# Two helices against ribosomal protein bL21

The target is bL21, a protein of the large subunit of the bacterial ribosome. The site is a group of strands and neighboring loops, where greasy side chains lie among polar ones. A 94-residue minibinder meets it with its third and fourth helices.

Target sequence: MLAVIATGGKQYLVKNGEVLKIEKLEVVAGDKVNFDKVLLMADDDGSNAKVGTPYLDGVKVEANVVRQGKNRTLRVEKFKRKVRYHKVHGQRQRFTEVKFA

Starting binder: SEEDEAMVRRMIEAGAAAVAEMKRRGLESEEAAMAVMREHLRPFKRSKSELVTILLRYLRKYQKRLPPEVVNQGVDEIMFHVREAQAEEAAANQ

In silico complex, binder last:
Amino acid sequence: MLAVIATGGKQYLVKNGEVLKIEKLEVVAGDKVNFDKVLLMADDDGSNAKVGTPYLDGVKVEANVVRQGKNRTLRVEKFKRKVRYHKVHGQRQRFTEVKFA
Amino acid sequence: SEEDEAMVRRMIEAGAAAVAEMKRRGLESEEAAMAVMREHLRPFKRSKSELVTILLRYLRKYQKRLPPEVVNQGVDEIMFHVREAQAEEAAANQ
């Protein structure tokens, strides 16, 4: 099963058994979460895709919370291109790491 | 394949250009937005199901290494192709 879920203003392509970092949720490690904003479901090879309008009704994607954390900022990528004076605060993005059932 | 991966990158760029044009024109109707997207993606002449499969495989392989906005654009293009296929099927059944 492949699915596209929407959470935290972002969209994620997910697969059973996959571990993925997503926008922070107010949960603790070991919690079970259900994502009910599912935009697309497909077979593992991408076939038989079904698309919601905007979300598939009666479809939920389940995951288990692995941990909470913070990423390194992405400022290094931007500074490679043009400006040393680009205003950057070392803002660490918070995330929730989950494992999809 | 290297050819498929290069094509996906071009498709994502074309879709981003379509989104930029939709914003410049202030398009709010779904049909008008779909028409703009269709025009920008016209050069990619594979079947709809094939394009969806290739996009899903690419995103599946590279999602963790791509900027989130690139992943989101790829997902939007997947959904565009699926909706187009659904519309063609519905019209054929009338």

Every structure and binding effect here is computed rather than measured.

At the start, the binder's helix 3 covers target L2 and L13, while helix 4 runs from target Q11 to V51. Each variant is compared with the template, the best design up to that point.

## Across both helices

What do R60F and V75T do together? They bring a large predicted loss, and no reliable bound arrangement emerges. Binder R60 lies against target L2 and K15, and binder V75 against target V4 and Q11. Phenylalanine removes a flexible, charged chain and threonine puts a hydroxyl in a partly greasy spot, so either could be responsible.

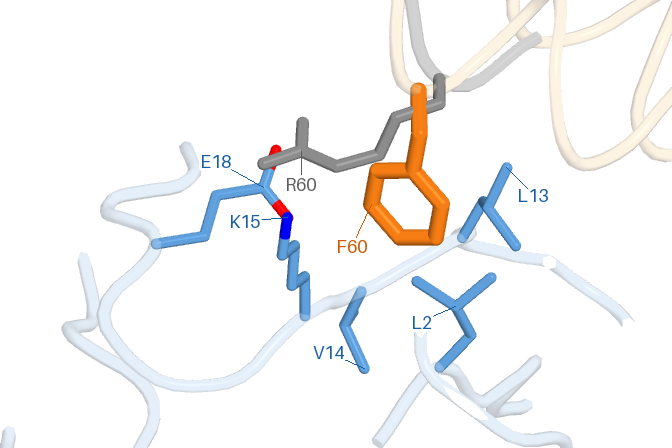
R60F near target L2, L13, K15 and E18, with the old side chain gray, the new one orange and target residues blue. The close-ups each come from a single predicted structure, whose polar contacts are dashed; the discussion ignores those that don't recur across predictions.

How about E13K, N72D and I78T? This variant is predicted to bind better and becomes the template. Where binder N72 only grazes target Q11, D72 hydrogen-bonds to its backbone, a job that suits a carboxylate. Binder position 13 stays off the target, and position 78 gives up a faint touch on target L40. Other contacts come and go, so the new bond is only a plausible explanation.

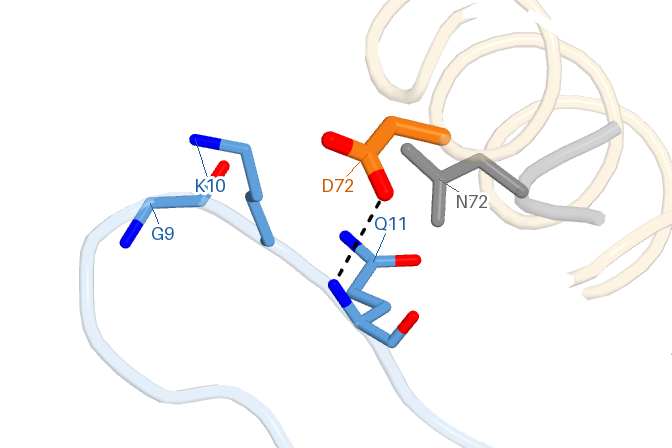
N72D beside target G9, K10 and Q11.

## Helix 4 and the residues around it

Can helix 4 take V75I, D76Y and R83N? The predicted loss is large, and the binder shifts. Its I75 reaches target Q11 and Y12, and Y76 trades a hydrogen bond to Q11 for contacts extending to target K78, F79 and K80. Binder R83 had hydrogen-bonded to the backbone of target G52 and P54, a loop the shorter asparagine only skims. The new contacts apparently cannot make up for the old.

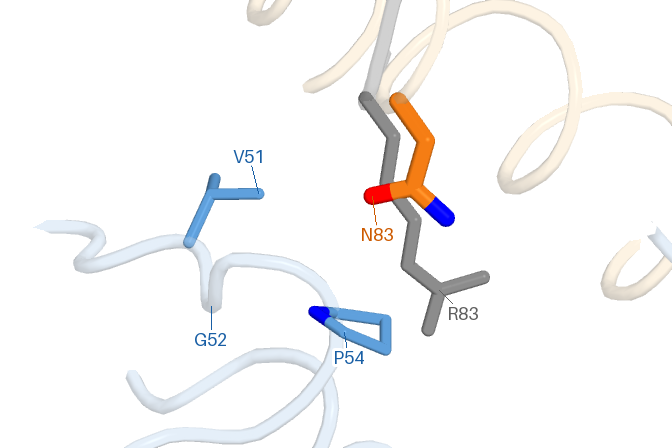
R83N with target V51, G52 and P54.

Do A33K and E77M matter? They give a predicted gain and are carried forward. Neither binder position has a lasting hold on the target, before or after. Binder L56 and R60 regain contact with target G46 and K15, while binder K48 and V52 let go around target A49. These exchanges do not clearly explain the gain.

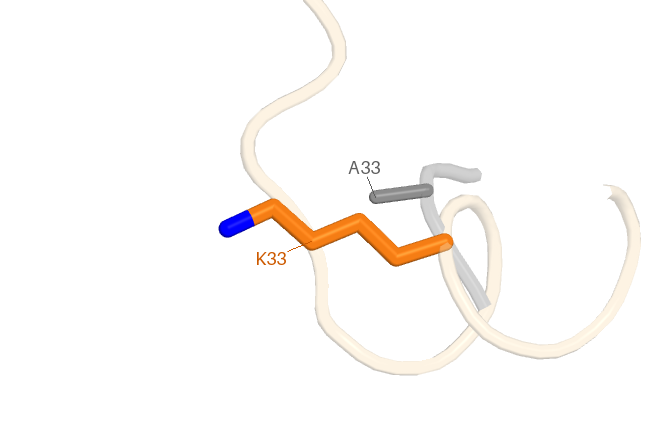
A33K, with no target residue close enough to draw.

What about V82L with R83F? The pair is predicted to bind much worse. Binder V82 touches target A49 and V51, whereas leucine keeps only V51. F83 lies along target V51, G52 and P54, but its ring cannot donate arginine's hydrogen bond to the G52 backbone. Binder M79 also loses V51. Extra greasy bulk seems a poor substitute for the original fit.

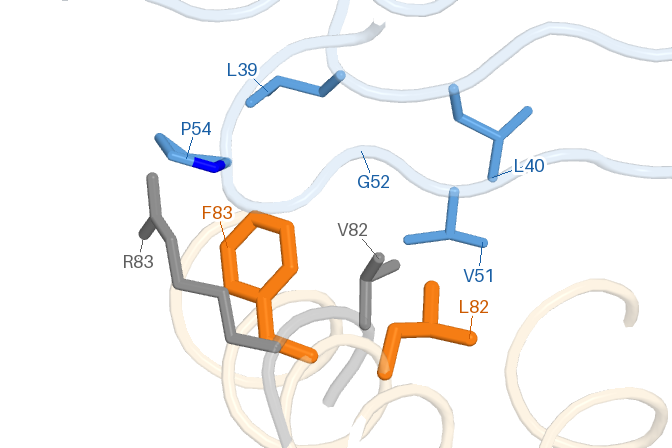
R83F and V82L near target L40, V51, G52 and P54.

What follows from V71A and V75A? They are predicted to impair binding severely. Binder position 71 loses a marginal touch on target Q11, and A75 meets Q11 instead of target V4. Farther along, binder M79 and R83 slip off target V51. Smaller side chains may leave the whole helix less well seated.

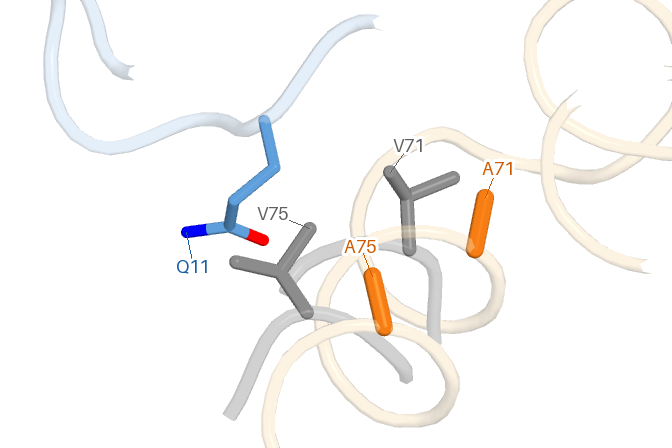
V75A and V71A beside target Q11.

## Around target L13 and Q11

How do T53R, R60Q and Q63G fare? The variant shows a large predicted loss. Binder R53 settles against target G46, but Q60 keeps only target L2, losing arginine's contact with L13 and K15. Binder Q63 had rested on target Y12 and L13 and hydrogen-bonded to the L13 backbone, and glycine does none of this. Uncovering L13 is a likely cost, and glycine may also weaken the helix.

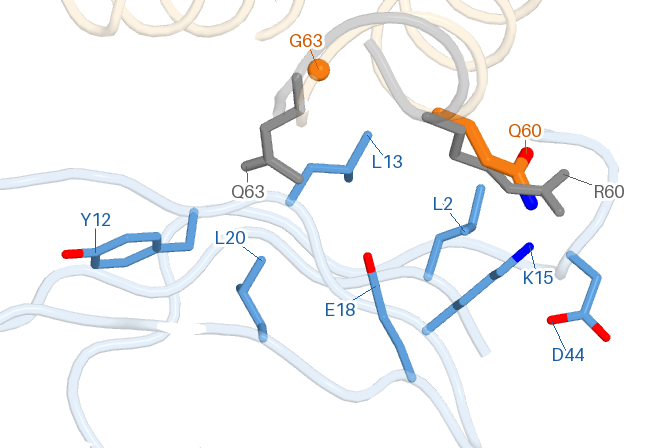
R60Q and Q63G with target L2, Y12, L13 and K15.

And E30D with D76S? These are predicted to improve binding, and both join the template. Binder position 30 is away from the target, and D76, by now only brushing target Q11, becomes a serine with no lasting contact. Binder D72 now rests against Q11, and R60 no longer sits close to the like charge of target K15. In this template R60 forms a salt bridge with target E18. The benefit may therefore be indirect.

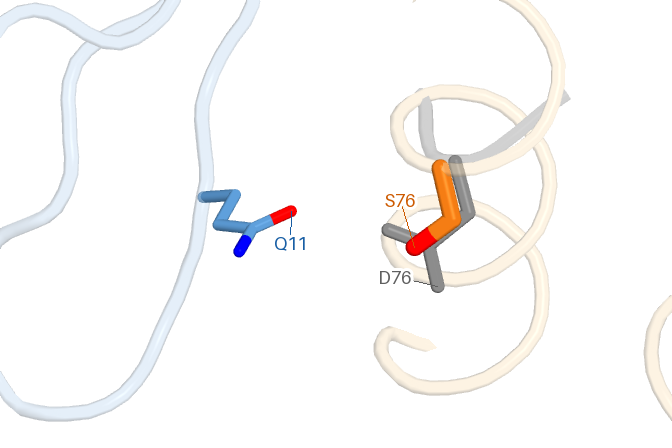
D76S beside target Q11.

What happens with R60Y and D72S? Binding is predicted to be far worse, with no dependable placement of the binder. Tyrosine cannot reproduce binder R60's salt bridge to target E18, and serine has less reach than binder D72 toward target Q11. Either could contribute.

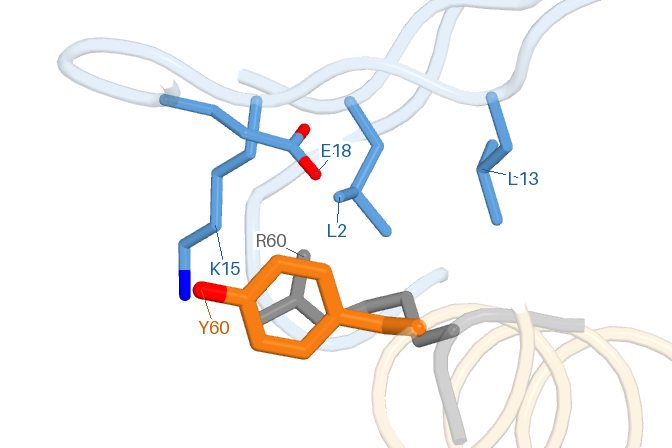
R60Y among target L2, L13, K15 and E18.

Does the site accept L56I and Q63H? The result is a steep predicted loss and an uncertain complex. In the template, binder L56 fits against target L13 and G46, and isoleucine moves the branch toward the backbone. Histidine's rigid ring may be unable to reach the target L13 backbone as binder Q63 does.

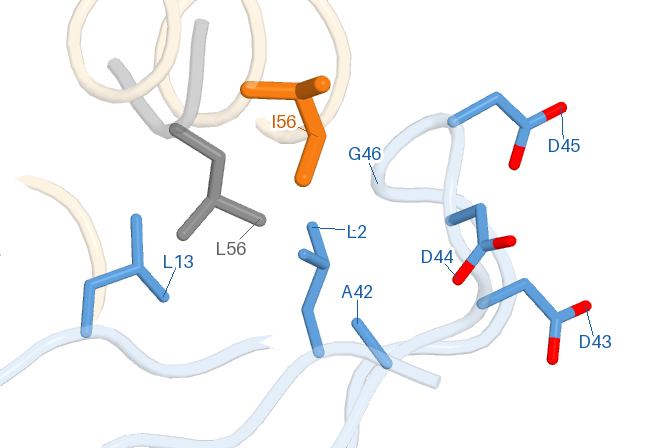
L56I near target L2, L13, A42 and G46.

## From the strands to the V51 loop

What of K64L, D72L and V75S? This variant is predicted to bind far worse, and its position cannot be trusted. In the template, these binder residues meet target L20, Q11 and the V4–Q11 pair, respectively. The changes remove two charges and put a small polar group by greasy V4, but their effects cannot be separated.

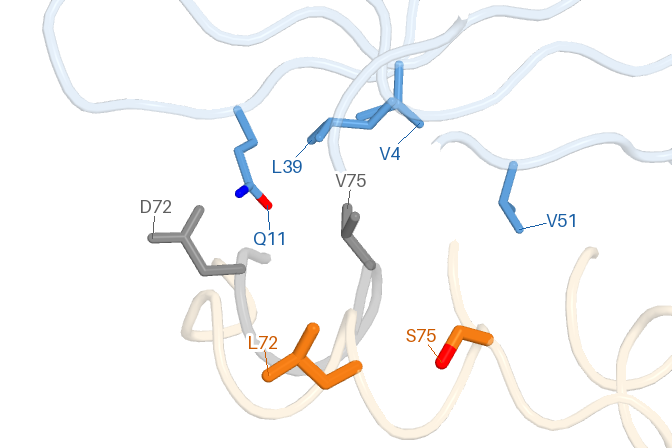
V75S and D72L with target V4, Q11, L39 and V51.

Where do P68E, D72E and M79T lead? They lead to a large predicted loss, with the binder displaced. Binder position 68 leaves target K10, and E72 leaves Q11 for a glancing touch on target N48. Binder M79 had spanned target L39 and V51, while the short threonine ends up on target L13. Methionine's reach may help hold helix 4 in register.

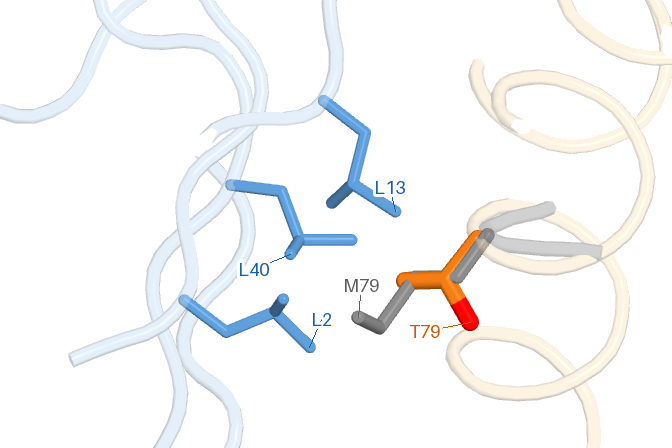
M79T near target L2, L13 and L40.

How does the binder respond to Q63M and V71Y? Predicted binding is greatly impaired. Binder M63 moves to target L20, giving up glutamine's hydrogen bond to the target L13 backbone. Binder Y71, replacing a valine that scarcely meets Q11, bonds to that backbone instead, while binder D72 loses target Q11. Supplying the bond from another position does not appear to be enough.

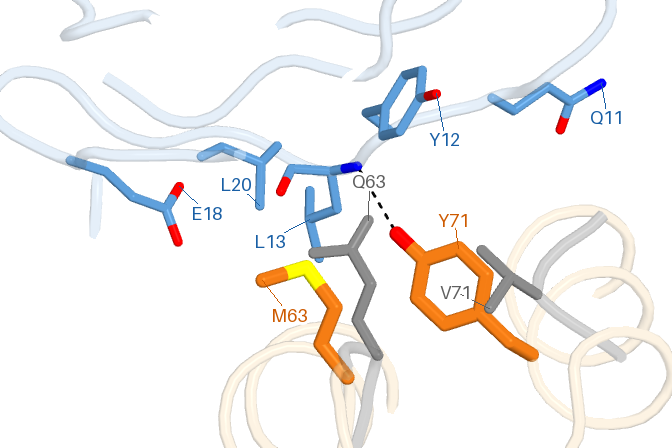
Q63M and V71Y with target Q11, Y12, L13 and L20.

What do D72E and R83E do? They produce a heavy predicted loss. Binder E72 keeps its charge but only grazes target G9 and Q11. Binder E83 loses target V51 and the hydrogen bond to G52, as expected of a carboxylate, which cannot donate to a backbone carbonyl. The salt bridge from binder R60 to target E18 also disappears.

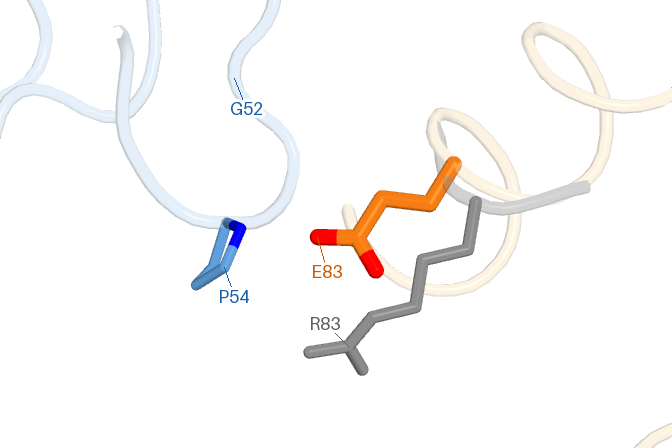
R83E beside target G52 and P54.

What about R57E, D72N and M79L? The variant is predicted to bind much worse, in a different orientation. Binder position 57 stays clear of the target, and N72 loses target Q11. Binder L79 trades methionine's fit on target L39 and V51 for faint touches on V4, L13, L40 and G46. Greasiness alone may not suffice here.

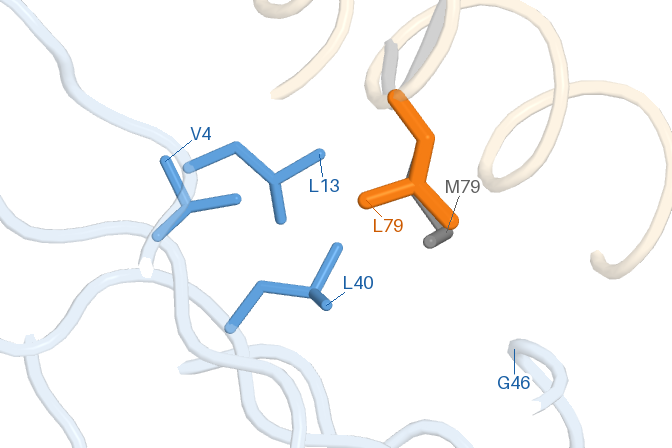
M79L among target V4, L13, L40 and G46.

## Helix 3 and the flanking loops

Can R60H and Q63S stand in for the longer residues? The predicted loss is severe, and no convincing complex forms. Both remain polar, but they probably fall short of target E18 and the target L13 backbone, which binder R60 and Q63 reach.

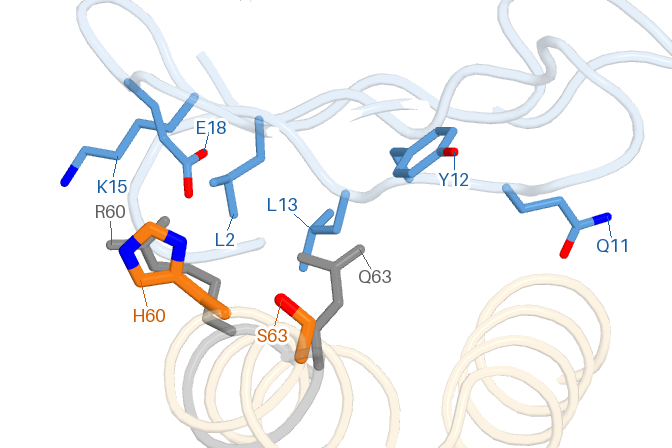
R60H and Q63S with target L2, L13, K15 and E18.

How do L56V and R83K compare? They are predicted to impair binding sharply, leaving the binder's placement unresolved. Valine has less reach than binder L56 toward target L13 and G46. Lysine keeps binder R83's charge but lacks its broad guanidinium group for the loop at target V51 and G52. Either may matter.

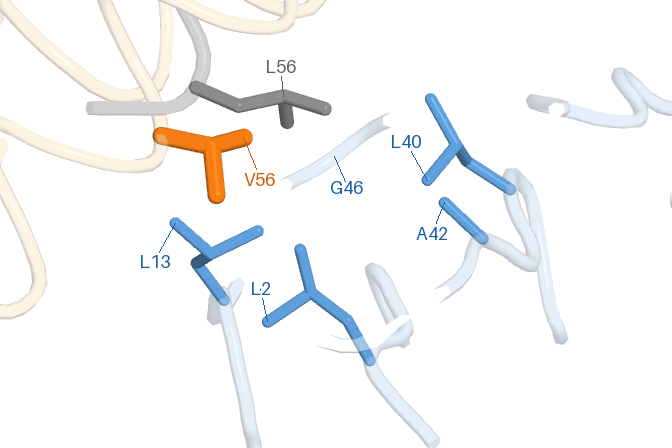
L56V near target L2, L13, L40 and G46.

## What bL21 wants from a binder

The best design is the template carrying E13K, E30D, A33K, N72D, D76S, E77M and I78T. It is predicted to bind far better than the start, with a confidently modelled interface.

Final binder: SEEDEAMVRRMIKAGAAAVAEMKRRGLESDEAKMAVMREHLRPFKRSKSELVTILLRYLRKYQKRLPPEVVDQGVSMTMFHVREAQAEEAAANQ

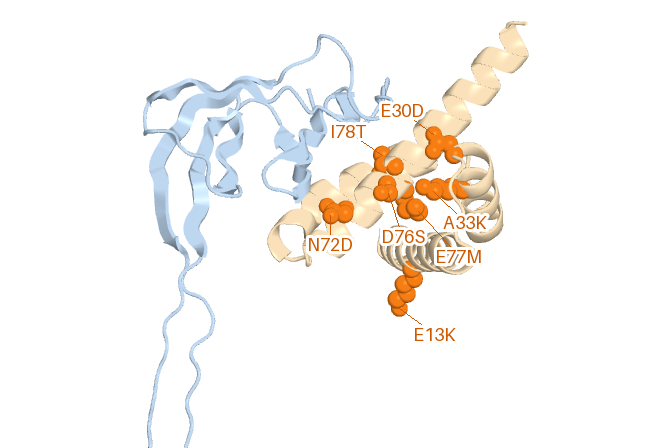
The final complex, with the target pale blue, the binder pale orange and side chains that differ from the start as orange spheres.

On helix 3, the predictions favor leucine at 56 against target L13 and G46, arginine at 60 stretching across target L2, L13 and K15 to E18, and glutamine at 63 bonding to the target L13 backbone. On helix 4, they favor aspartate at 72 by target Q11, valine at 75 on target V4, methionine at 79 across target L39 and V51, and arginine at 83 bonding to the target G52 backbone. Binder K64, P68 and V82 complete the interface at target L20, K10 and the A49–V51 patch.

The predicted gains come from changes at the rim or away from the target, with the central residues intact. The predictions disfavor rings or shorter chains at binder positions 60, 63 and 83, and even similar-looking replacements at 56, 75 and 79. Since every variant combines changes, these preferences are inferred from recurring patterns rather than established one residue at a time.